Tuning an antibody against a bacterial DUF1830 domain-containing protein

The target is a bacterial DUF1830 domain-containing protein: MSLGCCSYRNDDDRMVILRCFGSDGFYLERVIFPFEVLNFVAPPEAEVEIWSHSIGSPELVATHPIRELVAPEPAELVNSN

The starting antibody Fv, numbered sequentially along each chain, is: VH: QVQLQESGPGLVKPSETLSLTCTVSGFSVSDGTLHWVRQAPGKGLEWLGVIRFGESTNYNTPFTSRLTISVDTSKNQFSLKLSSVTAADTAVYYCARRSEFVILHWGQGTLVTVSS VL: EIVLTQSPDFQSVTPKEKVTITCRASQSISNQLHWYQQKPDQSPKLLIKHISTLVSGIPSRFSGSGSGTDFTLTINSLEAEDAATYYCQQKNRSTYTFGQGTKLEIK

All structures and outcomes here are computed predictions rather than laboratory measurements.

Q: What does light-chain Ser30Arg + Asn31Ile do to the starting design?

A: The pair is predicted to strengthen binding. Ser30 only grazes target Thr63, whereas Arg30 hydrogen-bonds to it, lies along target His64 and Pro65, and forms a salt bridge with target Glu47. Ile31 trades a hydrogen bond to the backbone of target Leu60 for nonpolar contact with Leu60, Val61 and Ala62. Either substitution could supply the gain, and both are carried forward in what becomes the current lead.

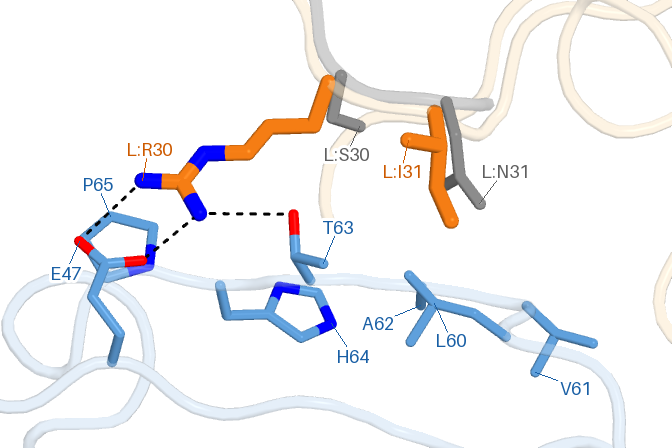
Light-chain Ser30Arg + Asn31Ile beside target Glu47 and Leu60 through Pro65, with old side chains gray, new ones orange and target residues blue. Each close-up shows one of several predicted models, with close polar atoms joined by dashes; some don't hold up in repeat predictions, and the text doesn't count them.

Q: How does the current lead respond to light-chain Arg30Tyr?

A: It is predicted to bind far more weakly. No reliable pose emerges, so the contacts of tyrosine are unknown. A neutral ring cannot replace the salt bridge to target Glu47, and its bulk may also fit poorly. Arg30 stays.

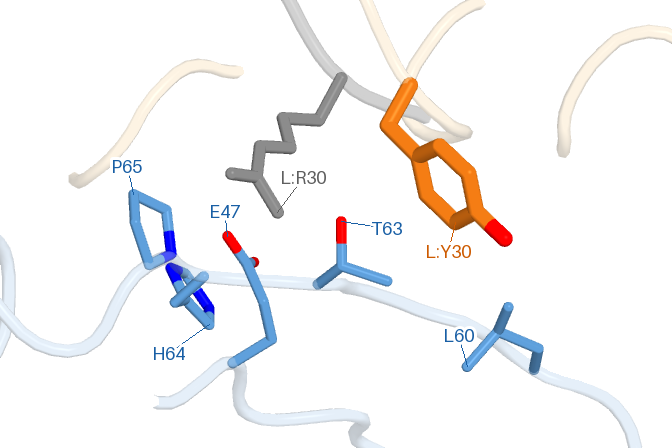
Light-chain Arg30Tyr near target Glu47, Thr63, His64 and Pro65.

Q: What follows from heavy-chain Thr33Ile + Val102Ile?

A: This step is predicted to destabilize the complex and is dropped. Thr33 hydrogen-bonds to the backbone of target Asp11; isoleucine has no hydroxyl and rests against target Asp12 and Phe35 instead. Position 102 loses its faint contact with target Asp12, and the pose shifts. The missing hydrogen bond is a plausible cause, though neither substitution is tested alone.

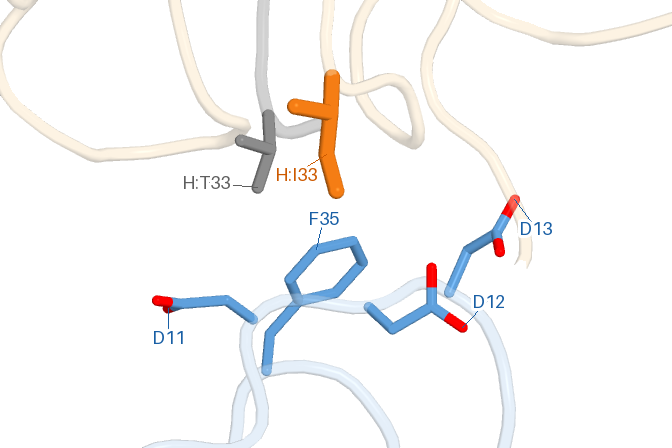
Heavy-chain Thr33Ile with target Asp11, Asp12, Asp13 and Phe35.

Q: What is the effect of light-chain Arg30Asn?

A: Binding is predicted to weaken. Asparagine hydrogen-bonds to both the side chain and backbone of target Thr63, but gives up target Glu47, His64 and Pro65. Local hydrogen bonding apparently cannot make up for the charge and reach of arginine, which is retained.

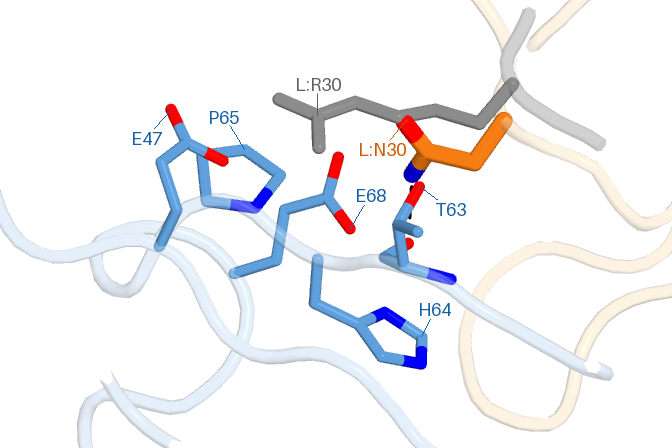
Light-chain Arg30Asn alongside target Glu47, Thr63, His64 and Pro65.

Q: How does heavy-chain Arg98Asn + light-chain Ile31Phe fare?

A: The variant is predicted to bind more weakly, and neither substitution is kept. Heavy-chain Arg98 forms a salt bridge with target Asp12, which the shorter, neutral asparagine scarcely reaches. Light-chain Phe31 still covers target Leu60 through Ala62 and extends to Thr63, while neighboring light-chain Arg30 loses its close fit against target Thr63 and His64. The cost could come from the lost charge pair, crowding by the ring, or both.

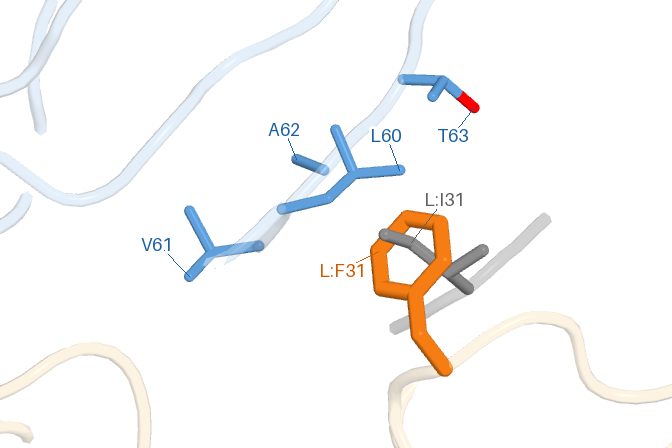
Light-chain Ile31Phe beside target Leu60, Val61, Ala62 and Thr63.

Q: What happens with light-chain Gln32Glu?

A: It is predicted to stabilize the complex, and it joins the current lead. Glutamate is about the size of glutamine but carries a negative charge, and both sit against target Ala62. Elsewhere, heavy-chain Thr33 settles against target Asp11. No new salt bridge appears, so the contacts do not clearly explain the gain.

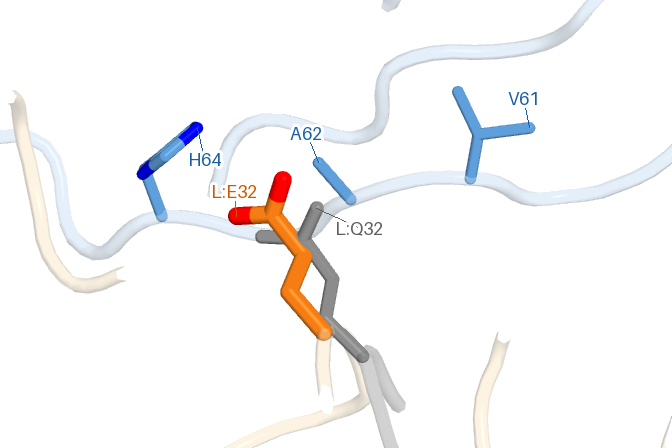
Light-chain Gln32Glu near target Val61, Ala62 and His64.

Q: Where does heavy-chain Glu100Arg leave the design?

A: It is predicted to bind much more weakly. Glu100, in CDR-H3, forms a salt bridge with target Arg14, and the substitution puts a positive charge beside that same arginine. A backbone hydrogen bond to target Asp12 also disappears, as does the salt bridge from heavy-chain Arg52 to target Asp11. Turning attraction into repulsion is the likely cause, and Glu100 stays.

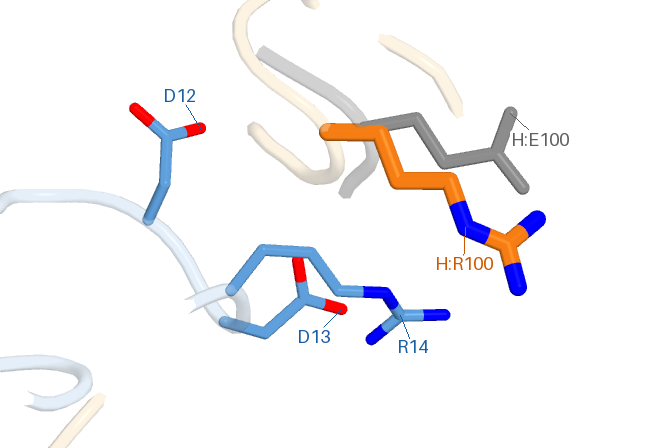
Heavy-chain Glu100Arg with target Asp12, Asp13 and Arg14.

Q: What comes of heavy-chain Ser56Arg, in CDR-H2?

A: This substitution is predicted to weaken binding and is set aside. Serine merely brushes target Asn79, while arginine brings its charge close to target Arg9, which probably repels it. Heavy-chain Glu100 also loses its backbone hydrogen bond to target Asp12. Although the site is rich in aspartates, an added positive charge can land beside a basic residue.

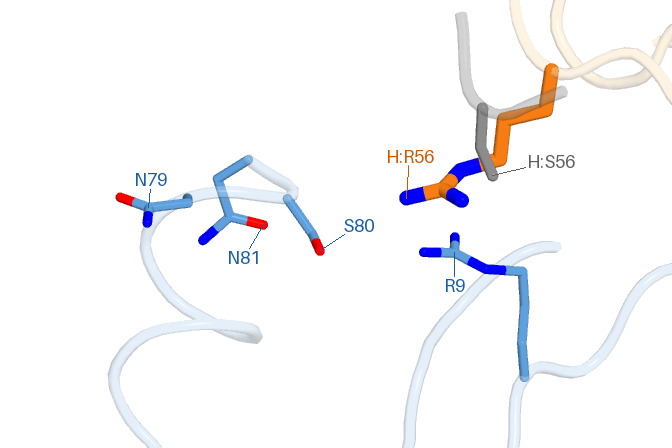
Heavy-chain Ser56Arg near target Arg9, Asn79, Ser80 and Asn81.

Q: How does light-chain His50Trp affect the complex?

A: It is predicted to destabilize it greatly. His50, in CDR-L2, both touches target Val61 and hydrogen-bonds to its backbone. Tryptophan contacts target Glu59 and Val61 but loses that bond. This suggests that a compact ring with a well-placed polar atom suits the strand better than extra surface does. His50 remains.

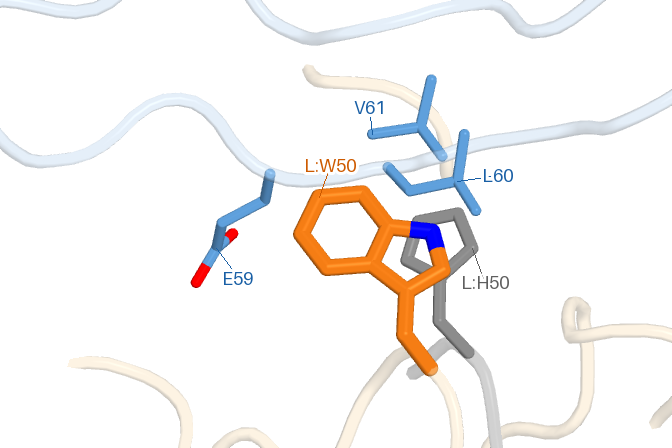
Light-chain His50Trp beside target Glu59, Leu60 and Val61.

Q: What does the added hydroxyl of heavy-chain Phe101Tyr do?

A: It is predicted to weaken binding, so phenylalanine is kept. Both rings nestle among target Asp12, Val16, Ser52 and Val61, but with tyrosine the adjacent heavy-chain Glu100 loses its backbone hydrogen bond to target Asp12. The hydroxyl may be awkward to bury in this partly nonpolar patch, although such similar contacts leave the reason uncertain.

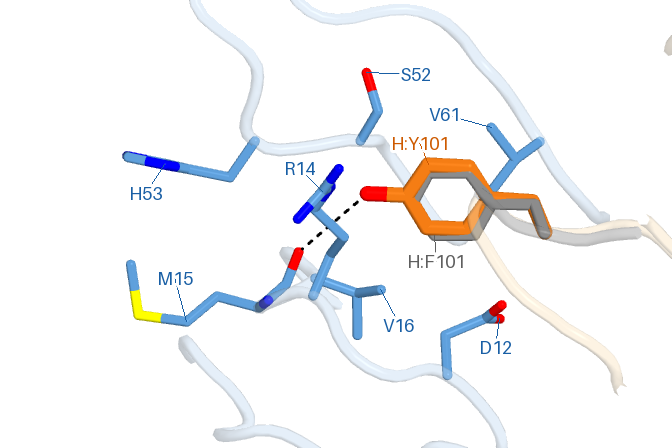
Heavy-chain Phe101Tyr among target Asp12, Arg14, Val16, Ser52 and Val61.

Q: What is the result of heavy-chain Gly32Leu + light-chain Arg30Asp?

A: The design is predicted to bind far more weakly, and both substitutions are discarded. Light-chain Asp30 hydrogen-bonds to target Thr63 but cannot pair with target Glu47. Heavy-chain Gly32 lightly touches target Phe35, whereas leucine finds no lasting partner. The pose shifts, and heavy-chain Thr33 loses its hydrogen bond to target Asp11. The outcome fits the other replacements of light-chain Arg30, but losing a flexible glycine may contribute too.

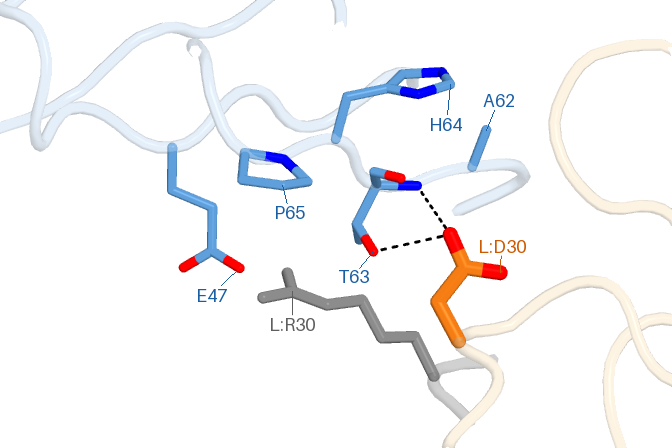
Light-chain Arg30Asp with target Glu47 and Ala62 through Pro65.

Q: How does heavy-chain Phe53Gln compare with the current lead?

A: Predicted binding is about the same. Either side chain leans on target Phe35, so in this pose the contact does not seem to require an aromatic ring. The current lead keeps Phe53.

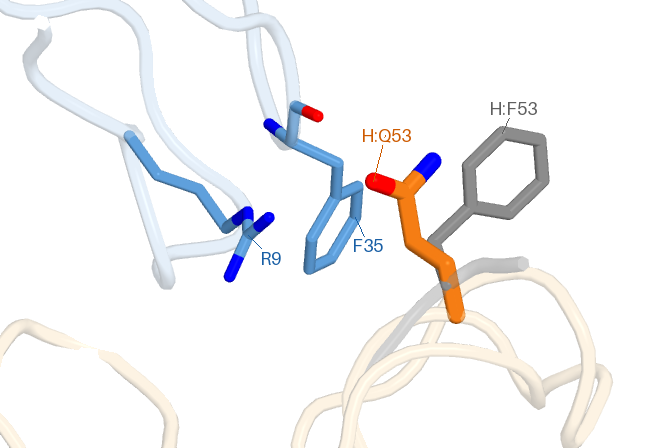
Heavy-chain Phe53Gln near target Arg9 and Phe35.

Q: What does light-chain Arg93Gly do in CDR-L3?

A: The step is predicted to destabilize the complex. Arg93 lies against target Glu68, without a defined salt bridge, and glycine makes no lasting contact. Losing that contact or loosening the loop could account for the decline. Arg93 is retained.

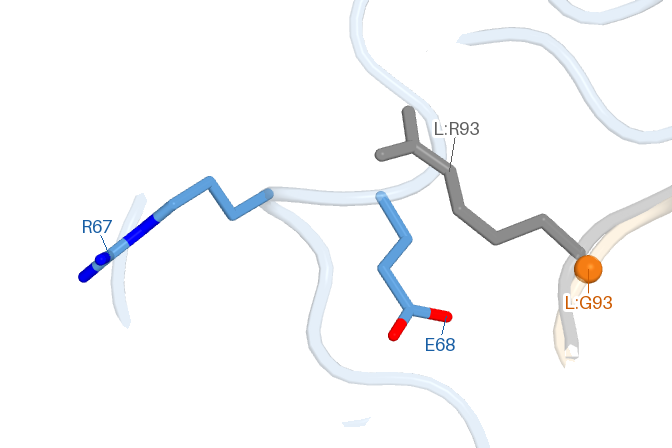
Light-chain Arg93Gly beside target Arg67 and Glu68.

Q: How does the design respond to heavy-chain Phe101Lys?

A: Binding is predicted to weaken sharply. Lysine gains a hydrogen bond to target Asn10 and a salt bridge with target Asp11, but abandons target Val16 and Ser52. The pose moves, and heavy-chain Arg98 switches its salt bridge from target Asp12 to Asp11. Together with the tyrosine result, this suggests that the patch favors a nonpolar ring over new polar bonds. Phe101 stays.

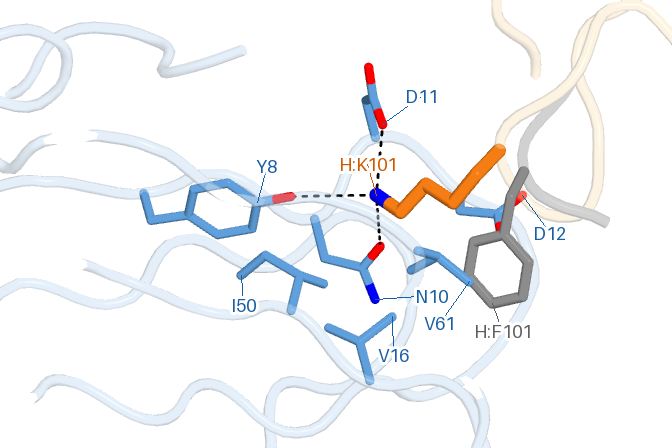
Heavy-chain Phe101Lys among target Asn10, Asp11, Asp12, Val16 and Val61.

Q: What does the added methyl group of heavy-chain Ser99Thr do?

A: The variant is predicted to bind more tightly and becomes the current lead. Ser99 hydrogen-bonds to target Asp13, and threonine bonds to target Arg14 as well. The pose shifts, bringing heavy-chain Phe53 against target Asp13 and Pro34, and heavy-chain Ser56 against target Phe35, while heavy-chain Glu100 gives up its backbone hydrogen bonds. The branched side chain may steady its hydroxyl, though the gain could equally come from the wider rearrangement.

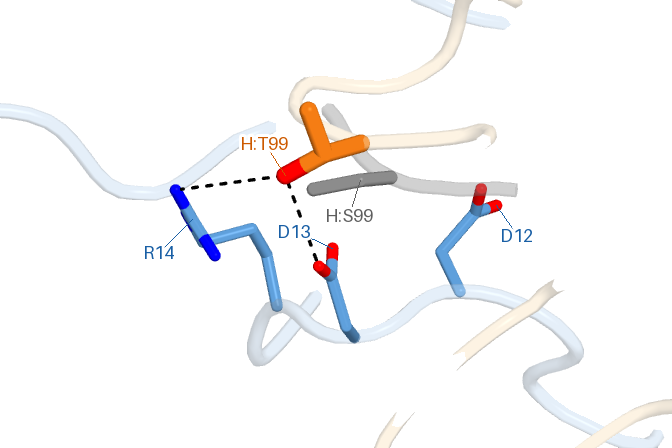
Heavy-chain Ser99Thr with target Asp12, Asp13 and Arg14.

Q: With heavy-chain Thr99 in place, what is the effect of heavy-chain Glu100Arg?

A: Once again it is predicted to weaken binding greatly. Arginine makes a backbone hydrogen bond to target Asp13, but replaces the salt bridge to target Arg14 with a meeting of like charges. The new contacts of heavy-chain Phe53 and Ser56 also vanish. The same result in both backgrounds supports charge repulsion as the reason, and Glu100 is kept.

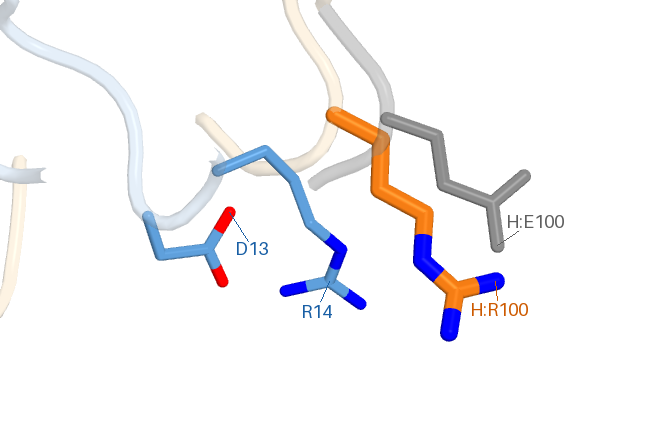
Heavy-chain Glu100Arg beside target Asp13 and Arg14.

Q: What follows from light-chain Lys91Arg?

A: Predicted binding is essentially unchanged, so the substitution is not adopted. Lysine has no regular partner on the target, while arginine forms a salt bridge with target Asp11. However, heavy-chain Phe53 parts from target Asp13 and Pro34, and heavy-chain Ser56 from target Phe35. The gain and losses may cancel.

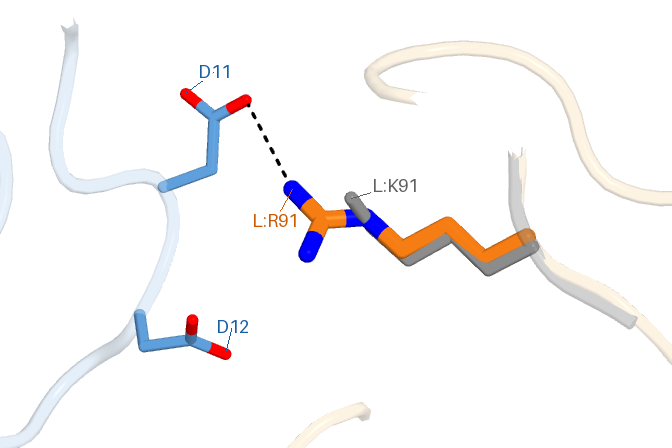
Light-chain Lys91Arg near target Asp11 and Asp12.

The best design overall carries light-chain Ser30Arg + Asn31Ile + Gln32Glu and heavy-chain Ser99Thr. It is predicted to bind far more tightly than the starting antibody, and its interface is modelled with confidence.

Its sequence is: VH: QVQLQESGPGLVKPSETLSLTCTVSGFSVSDGTLHWVRQAPGKGLEWLGVIRFGESTNYNTPFTSRLTISVDTSKNQFSLKLSSVTAADTAVYYCARRTEFVILHWGQGTLVTVSS VL: EIVLTQSPDFQSVTPKEKVTITCRASQSIRIELHWYQQKPDQSPKLLIKHISTLVSGIPSRFSGSGSGTDFTLTINSLEAEDAATYYCQQKNRSTYTFGQGTKLEIK

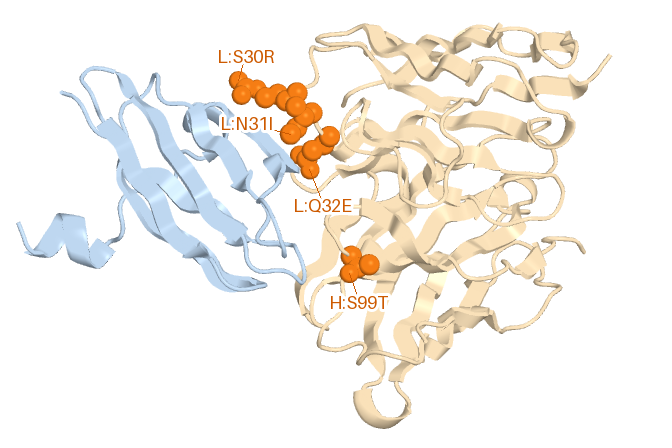
The whole final complex, with the target pale blue, the antibody pale orange and the side chains that differ from the start as orange spheres.

The predictions favor a binder that matches the charges of the target loop from Asp11 to Arg14. Heavy-chain Arg52, Arg98 and Arg97 pair with target Asp11, Asp12 and Asp13 respectively, and an acidic heavy-chain position 100 meets target Arg14. Threonines at heavy-chain positions 33 and 99 add hydrogen bonds to this loop. Heavy-chain position 101 does best as phenylalanine, spanning the patch around target Val16, Ser52 and Val61.

Along the target strand from Leu60 to Pro65, the predictions favor a long, positive side chain at light-chain position 30 that also reaches target Glu47. Alongside it come nonpolar light-chain Ile31, light-chain Glu32 for reasons that remain unclear, and light-chain His50 bonded to the backbone of target Val61.

They disfavor new positive charges beside target Arg9 or Arg14, polar groups at heavy-chain position 101, a bulkier ring at light-chain position 50, and removal of light-chain Arg30 or Arg93. An extra salt bridge brings no assured gain in predicted binding when existing contacts are lost along the way.